# Designing an antibody Fv against the thioesterase YigI

YigI is a bacterial medium/long-chain acyl-CoA thioesterase.

Target sequence: MKFEPKSDTYKKKVKESFERQEFMKLINAQLIDVRPGYCEIHVPYHSSLTQQHGFFHAGIISTIADNAAGYAGFSLMEENSSVLTVEFKINLMAPGDGELLIGKSNVLKNGRTLTICTSEVFISKNGVEKLCAAAQLTLIELKNSSDQK

The binder is a 238-residue antibody Fv, with each chain numbered sequentially as shown.

Starting design: VH: EVQLVESGPALVKPTQTLTLTCSFSGFSLSKGRTYVSWIRQPPGKALEWLALISTTEEEDYITYSSSLKTRLTISKDTSKSQVVLTMTNMDPVDTATYYCARDGDKKYNPLRYFDLWGRGTLVTVSS VL: QPVLTQPPSASGTPGQRVTISCSGSSSIIGGFILSWYQQVPGTAPKLLIYGNQFRPSGVPDRFSGSKSATSASLAISGLQSEDEADYYCAAFRYTIDPVVVFGGGTKLTVL

The two are predicted to dock like this:
Amino acid sequence: MKFEPKSDTYKKKVKESFERQEFMKLINAQLIDVRPGYCEIHVPYHSSLTQQHGFFHAGIISTIADNAAGYAGFSLMEENSSVLTVEFKINLMAPGDGELLIGKSNVLKNGRTLTICTSEVFISKNGVEKLCAAAQLTLIELKNSSDQK
Amino acid sequence: EVQLVESGPALVKPTQTLTLTCSFSGFSLSKGRTYVSWIRQPPGKALEWLALISTTEEEDYITYSSSLKTRLTISKDTSKSQVVLTMTNMDPVDTATYYCARDGDKKYNPLRYFDLWGRGTLVTVSS
Amino acid sequence: QPVLTQPPSASGTPGQRVTISCSGSSSIIGGFILSWYQQVPGTAPKLLIYGNQFRPSGVPDRFSGSKSATSASLAISGLQSEDEADYYCAAFRYTIDPVVVFGGGTKLTVL
């Protein structure tokens, strides 16, 4: 299903919101692509982001699943709105063993109040991408509560 | 098998417009997150990034060096496997070797870096 | 206007370890992905380090990269005469608005 953005500047608002997040800088996250109802975020490997076996920590995997979904939903919301995650569930299906985490999120349903998204997280190693996590998320739009304060 | 080749004039007069062509084989700009950049290097000086084009069938992303953006135009012709850079109002200080370079081909690695460089083409700007 | 700063030169004797720095603002270093290139005079640059710290196939393990919030470093251990070259860091951010920045380069002399 194709979605329509509410303005031609939807990419700019997402980019600026992402750049305001100090945590995204801390983990070296990269905002790769934003389309109406879609977002893709990458995180390059660093040992500071690993769990005890040297794989990406589940927290990092979950963070990019959540952020990609938040921005996929945000891309369809009004300019003077902000977005919050209400809940999500993630299944960690394979180790985050690789050079790059790739989070991809799509809006499933853009309702009046709630937005439902799916996220898939891939691990890339030696040019091969492997699915390592899948999530479903519920977002809420806070109208008249601009993301920029 | 995967190659980039720069072509264009070796000599350009001041005020003229430079047009450079990067011809490539073994990969496609019409798919994925491949980027092609132009980079120049004046004799004995540092590398300077000029412009970048990325392409999918749906969207193109284009960025120019902020100091040179008013003089630069980058475009693609996917049917000819080419990326073209145009630089207006050439000056002797623009004398440099001009490289094209690839970044982000999924065949090699989804991480972004310049994994493939052309041999470069020397452009001399003099009267 | 993003700027990456490298020392203009570095030197060492064979067998020594040399470190070349690449520094910039926290928004550039922290927000970008770093790569390093070796350029032998008269040739095109070649990739040494990508993704802040990874070596491509064929690059000796005596080359290593690291990154902190405001700087990145290239280290060359067991220095050899063929390591004499120019070295460039590059910071790459590709988003919906991609940007690339090169450092000023470091000429490495092997004494």

The site on YigI spans a charged helical stretch (K11, K15, E19, K25), a loop residue (N28) and the strand from Q30 to R35. It extends to the neighbouring surface around E40, H42, P44, Y45, E99 and L100. At the start, light-chain CDR-L1 lies along N28 and Q30, and CDR-L3 faces the helix. Heavy-chain CDR-H2 pairs with K11 and R35, while CDR-H3 rests on L100.

All structures and binding effects described here come from computation, with no laboratory measurement behind them. Each variant is built from and compared with the baseline, the best design up to that point.

## Light-chain I33T

Light-chain I33T gives a large predicted loss. In the baseline, this CDR-L1 isoleucine packs against target Q30 and P44, whereas the variant has no reliably modelled binding pose. Threonine keeps the branched shape but is smaller and polar, so it probably covers the proline ring and the glutamine's aliphatic stem less well. The starting design remains the baseline.

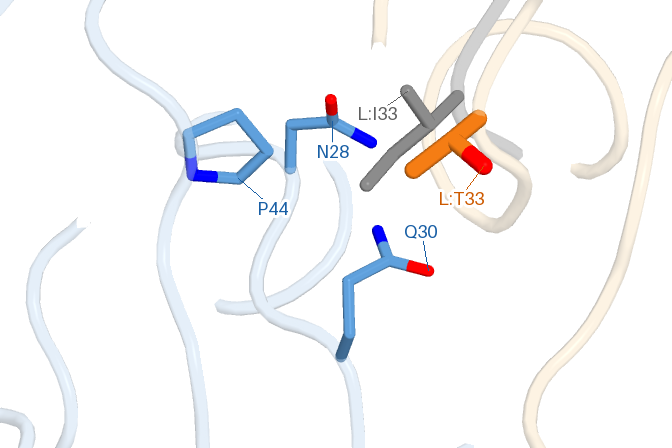
Light-chain I33T near target N28, Q30 and P44, with the old side chain in gray, the new one in orange and target residues in blue. These views use one predicted model apiece and draw its polar contacts as dashes; the description keeps to bonds found in a majority of the models.

## Light-chain Y50N/N52Q/D97T

With light-chain Y50N/N52Q/D97T, the modelled interaction gets weaker. Before the changes, framework Y50 grazes target E99, N52 in CDR-L2 hydrogen-bonds to target N28, and D97 in CDR-L3 lies against target K15. Afterwards, the Fv cannot be placed with confidence. Lengthening the amide at 52 could misalign its hydrogen bond, and D97T removes a negative charge beside a lysine, but these effects cannot be separated. The variant is dropped.

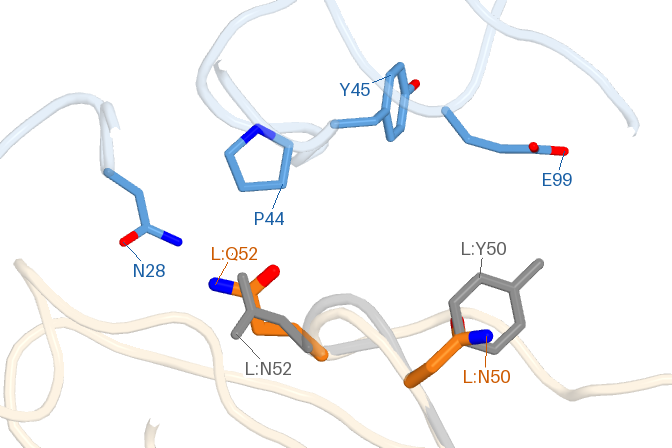
Light-chain N52Q and Y50N, shown with target N28, P44, Y45 and E99.

## Heavy-chain N109K and light-chain G31Q/I96Q

Heavy-chain N109K with light-chain G31Q/I96Q is expected to reduce affinity sharply. Heavy-chain N109 in CDR-H3 has only a glancing contact with target E99. On the light chain, the G31 backbone hydrogen-bonds to target Q30, and I96 packs against target K11, K15 and D33. No dependable pose emerges for the variant. A polar glutamine at 96 may pack poorly on the lysines' hydrocarbon stems, although either other change could contribute. None is kept.

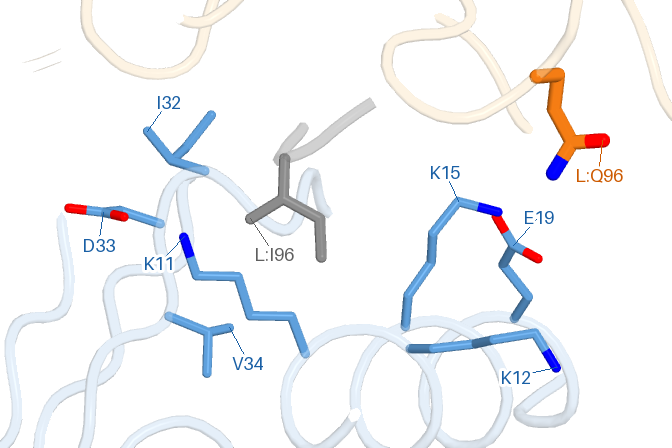
Light-chain I96Q overlaid on the baseline pose, among target residues including K11, K15, D33 and V34.

## Light-chain F32P/I33M/R93F

A large predicted loss follows light-chain F32P/I33M/R93F. In the baseline, the F32 backbone hydrogen-bonds to target N28 and I33 sits on target Q30 and P44. R93 in CDR-L3 forms a salt bridge with target E19, despite lying close to the positive K15.

The variant's binding mode is uncertain, and each change is a plausible cause. Proline restricts the backbone and lacks an amide hydrogen, methionine replaces a compact branch with a flexible chain, and phenylalanine cannot form a salt bridge. The baseline stands.

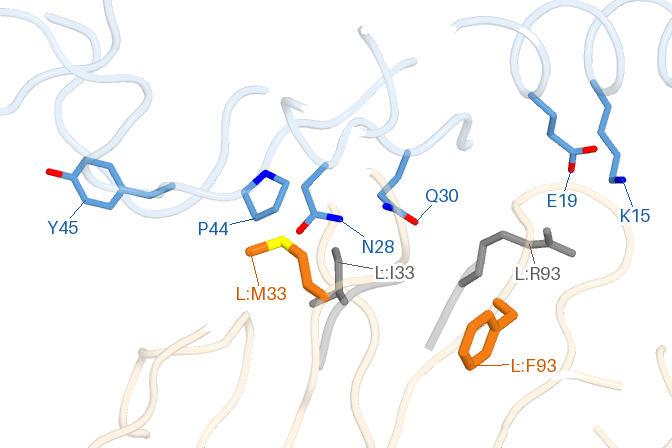
Light-chain I33M and R93F superimposed on the baseline pose, with target K15, E19, Q30 and P44 among the residues drawn.

## Heavy-chain S54R/T55F and light-chain N52E

The modelled interaction becomes much weaker with heavy-chain S54R/T55F and light-chain N52E. Neither heavy-chain residue, both in CDR-H2, has a consistent target contact beforehand, while light-chain N52 hydrogen-bonds to target N28. The model finds no convincing placement for the variant. Glutamate adds charge at 52 and cannot donate a hydrogen bond as asparagine can, but the added bulk in CDR-H2 might also matter. The set is discarded.

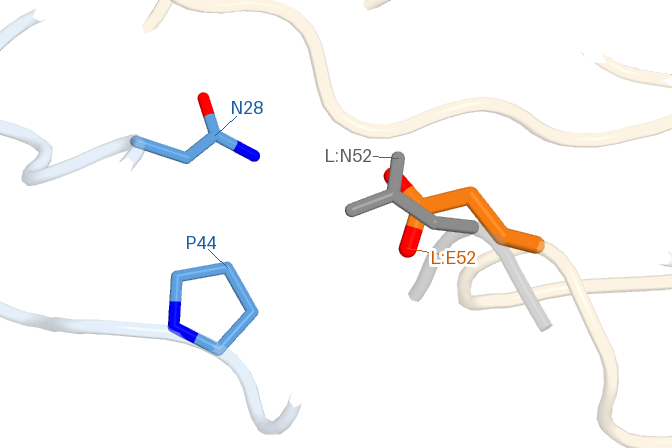
Light-chain N52E beside target N28 and P44.

## Heavy-chain Y108T and light-chain G31R/I33S

Combining heavy-chain Y108T with light-chain G31R/I33S produces a large predicted loss. Heavy-chain Y108 in CDR-H3 only brushes target G127. Light-chain G31 makes its backbone hydrogen bond to target Q30, next to the I33 packing on Q30 and P44. The new contacts cannot be read because the pose is unreliable. Serine removes most of the nonpolar surface at 33, a likely cost, though this variant cannot apportion the loss. The baseline is unchanged.

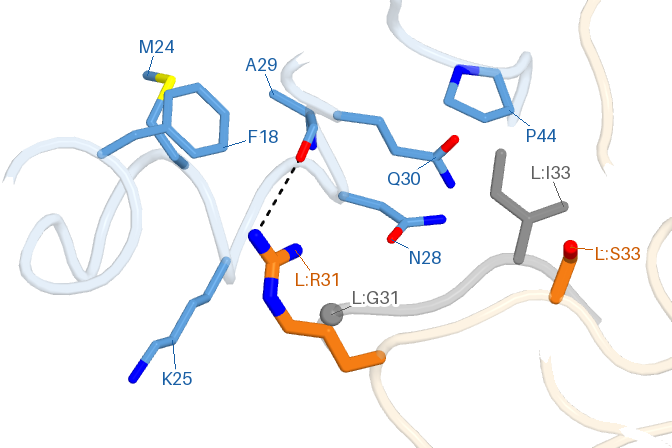
Light-chain G31R and I33S, with nearby target residues including K25, N28, Q30 and P44.

## Light-chain I33S

On its own, light-chain I33S is expected to reduce affinity greatly. The isoleucine's fit against target Q30 and P44 again gives way to an uncertain pose. Together with I33T, this suggests that a small hydroxyl side chain cannot supply the packing needed here. I33S is also enough to account for the preceding result, which therefore says little about its partner changes. Isoleucine stays.

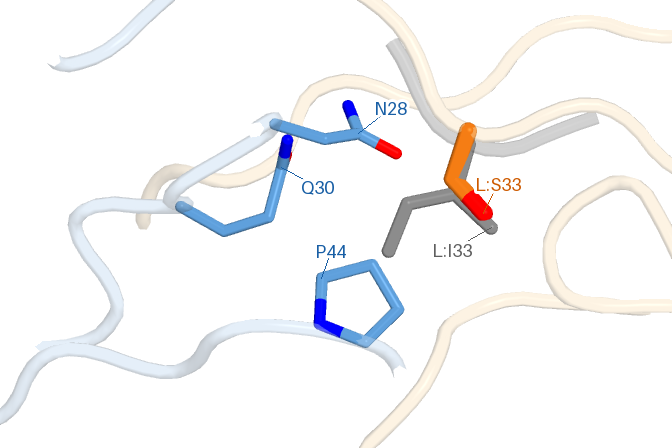
Light-chain I33S placed on the baseline pose near target N28, Q30 and P44.

## Light-chain G30L

Light-chain G30L gives a predicted gain. The glycine in CDR-L1 contributes only a backbone hydrogen bond to target N28. Leucine keeps that bond and adds packing against target K25 and L26, so it probably helps by covering nonpolar surface that glycine cannot reach.

Elsewhere, the light-chain G31 backbone gains a hydrogen bond to target N28, heavy-chain R33 packs on target I32, and heavy-chain P110 meets target H42. This variant becomes the baseline.

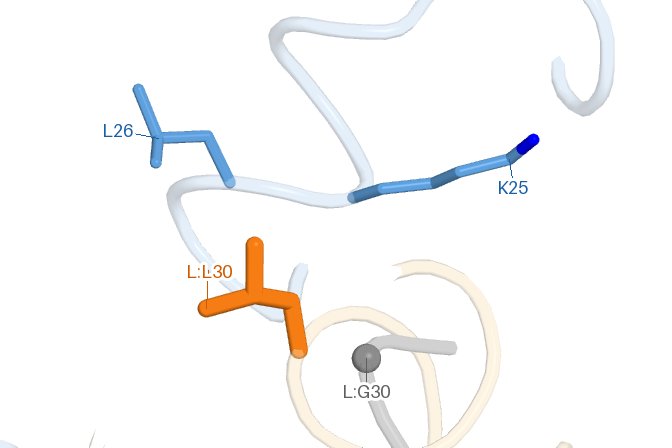
Light-chain G30L next to target K25 and L26.

## Light-chain F32Y

Predicted binding is essentially unchanged by light-chain F32Y. Both residues hydrogen-bond to target N28 through the backbone, and the added hydroxyl finds no target partner. The conservative swap seems to preserve the loop's shape without adding anything, so the baseline keeps F32.

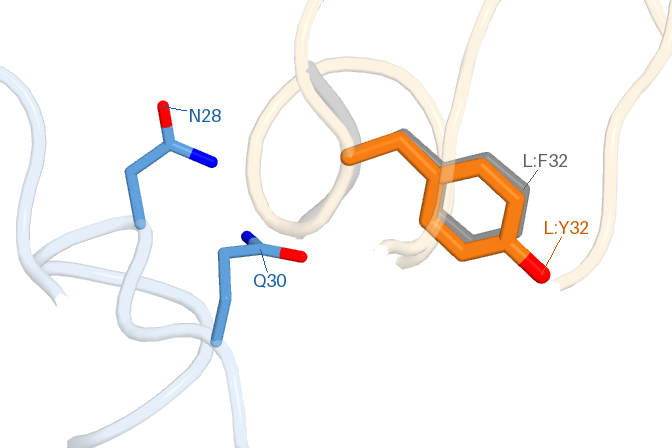
Light-chain F32Y with target N28 and Q30.

## Heavy-chain R112E and light-chain N52E/Y94D

Heavy-chain R112E with light-chain N52E/Y94D makes the modelled interaction far weaker. Heavy-chain R112 in CDR-H3 has no persistent target contact. Light-chain N52 hydrogen-bonds to target N28, while Y94 in CDR-L3 packs on target I32 and makes a backbone hydrogen bond to Q30.

The variant yields no trustworthy pose. Aspartate is a poor chemical match for an isoleucine surface, and all three changes add negative charge, but none is tested alone. They are not carried forward.

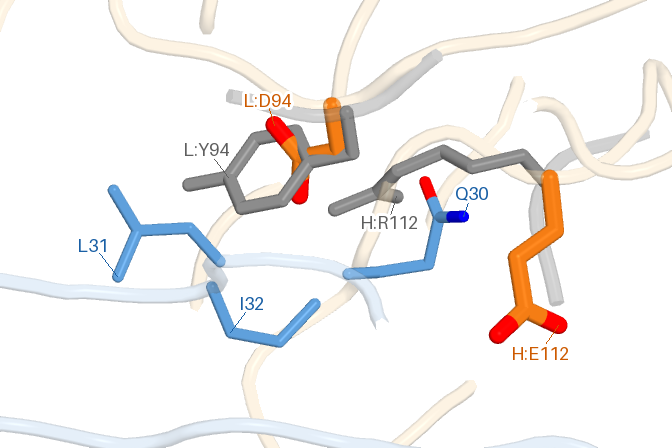
Light-chain Y94D and heavy-chain R112E laid over the baseline pose, with target Q30, L31 and I32.

## Light-chain F32S/Y94F/D97N

For light-chain F32S/Y94F/D97N, the result is a large predicted loss. In the baseline, the F32 backbone bonds to target N28, Y94 engages target Q30 and I32, and D97 both packs against target K15 and forms a salt bridge with it. How the variant would sit is unresolved. Asparagine gives up the charge pairing, while losing the ring at 32 or the hydroxyl at 94 might unsettle the loops. The cause remains open, and the baseline is retained.

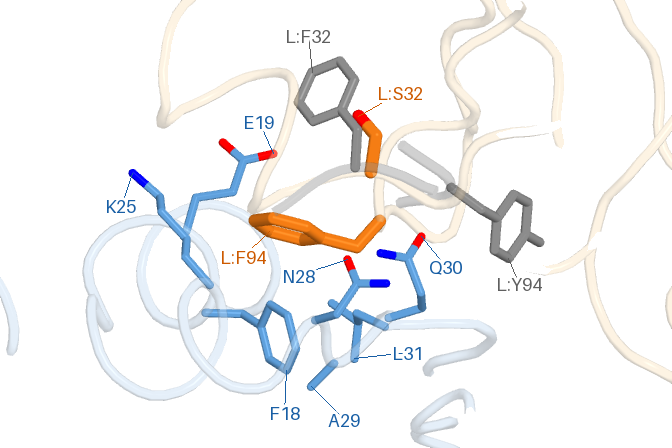
Light-chain Y94F and F32S, with target residues including K25, N28, Q30 and L31.

## Light-chain G31N

Light-chain G31N is expected to reduce affinity. Asparagine preserves the glycine's backbone hydrogen bonds to target N28 and Q30 and adds packing on K25. Light-chain Y50 also gains a hydrogen bond to target E99. These contacts do not explain the loss, a reminder that added contacts need not improve a prediction. The change is left out.

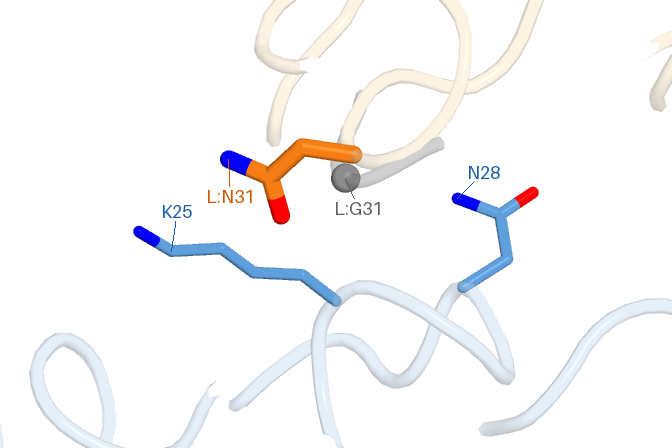
Light-chain G31N alongside target K25 and N28.

## Heavy-chain S54R/K107D/Y108S

The modelled interaction gets stronger with heavy-chain S54R/K107D/Y108S. Where S54 has no consistent target contact, arginine reaches from CDR-H2 to hydrogen-bond with the backbone of target I32. In CDR-H3, residue 107 just skims target G127 as either lysine or aspartate, and residue 108 has no steady contact before or after.

Light-chain Y50 now packs on and hydrogen-bonds to target E99, while heavy-chain R33 comes near the like-charged target K104. The R54 bond is a plausible source of the gain, but it is not isolated, and S54R also appears in an earlier losing combination. All three changes enter the baseline.

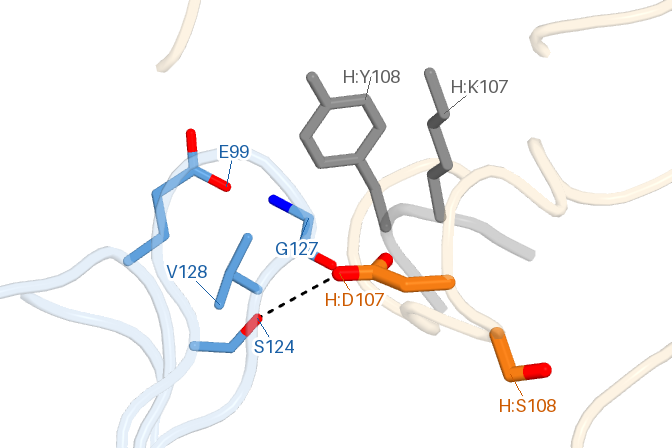
Heavy-chain K107D and Y108S, shown with target E99, S124, G127 and V128.

## Heavy-chain D115G and light-chain G31R/I96L

Heavy-chain D115G with light-chain G31R/I96L is expected to enhance affinity. Heavy-chain residue 115 in CDR-H3 makes no regular target contact in either form. Light-chain R31 retains the backbone bonds to target N28 and Q30, packs along K25 despite their like charges, and hydrogen-bonds to the E19 backbone. That reach may distinguish it from the shorter asparagine.

Light-chain L96 keeps the isoleucine's packing on target K15 and D33 and its backbone-to-backbone bond with L31. It trades K11 for packing on the nonpolar L31 and V34, which may suit leucine's shape.

On the heavy chain, L111 shifts from target P44 to E99, P110 leaves target H42, and R33 is no longer near target K104. The gain belongs to the set as a whole, which becomes the baseline.

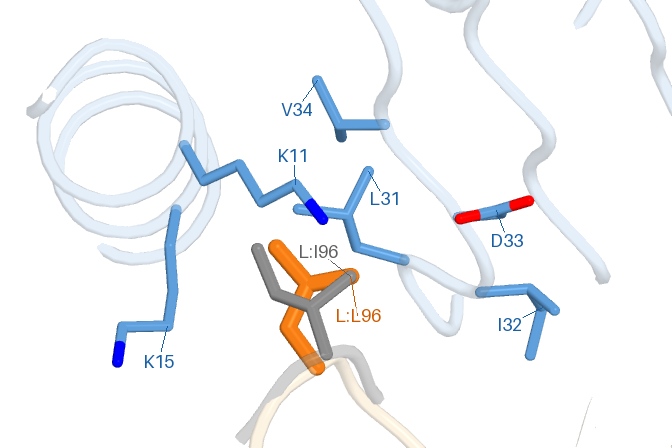
Light-chain I96L among target K11, K15, L31, I32, D33 and V34.

## The resulting design

The best design carries heavy-chain S54R/K107D/Y108S/D115G and light-chain G30L/G31R/I96L. It shows a large predicted gain over the start, with a confidently modelled interface.

Final design: VH: EVQLVESGPALVKPTQTLTLTCSFSGFSLSKGRTYVSWIRQPPGKALEWLALIRTTEEEDYITYSSSLKTRLTISKDTSKSQVVLTMTNMDPVDTATYYCARDGDKDSNPLRYFGLWGRGTLVTVSS VL: QPVLTQPPSASGTPGQRVTISCSGSSSIILRFILSWYQQVPGTAPKLLIYGNQFRPSGVPDRFSGSKSATSASLAISGLQSEDEADYYCAAFRYTLDPVVVFGGGTKLTVL

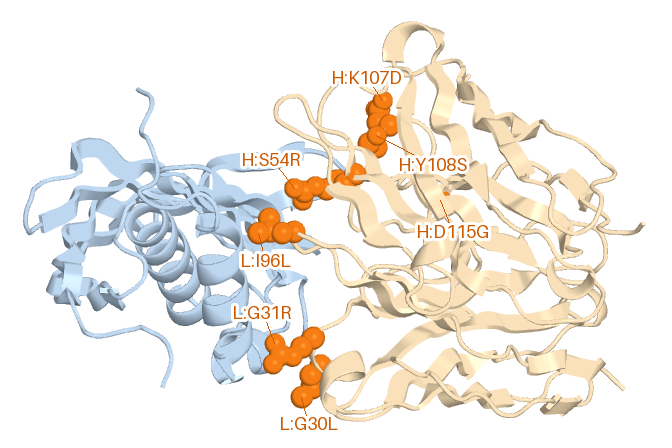
The final complex, with the target in pale blue, the binder in pale orange and side chains that differ from the start as orange spheres.

## What YigI wants from a binder

The predictions favor a light-chain CDR-L1 whose backbone hydrogen-bonds to target N28 and Q30, flanked by nonpolar side chains. Single changes give the clearest evidence: isoleucine at light-chain 33 against target Q30 and P44, and leucine at 30 against target K25. Either phenylalanine or tyrosine serves at 32.

Supported only in combinations are arginines at light-chain 31 and heavy-chain 54, which reach the target backbone, and leucine at light-chain 96, over target L31 and V34. The final model also relies on light-chain N52 and K67 bonding to target N28, Y94 covering target I32, and Y50, F54 and heavy-chain L111 packing around target E99. Complementary charges complete the interface: light-chain R93 and D97 pair with target E19 and K15, and heavy-chain R33, E58 and E59 with target E40, R35 and K11.

The predictions argue most directly against small polar residues at light-chain 33 and asparagine at 31. Every variant replacing light-chain N52, R93, Y94 or D97 also fares worse, so these are best retained, although their individual contributions are untested.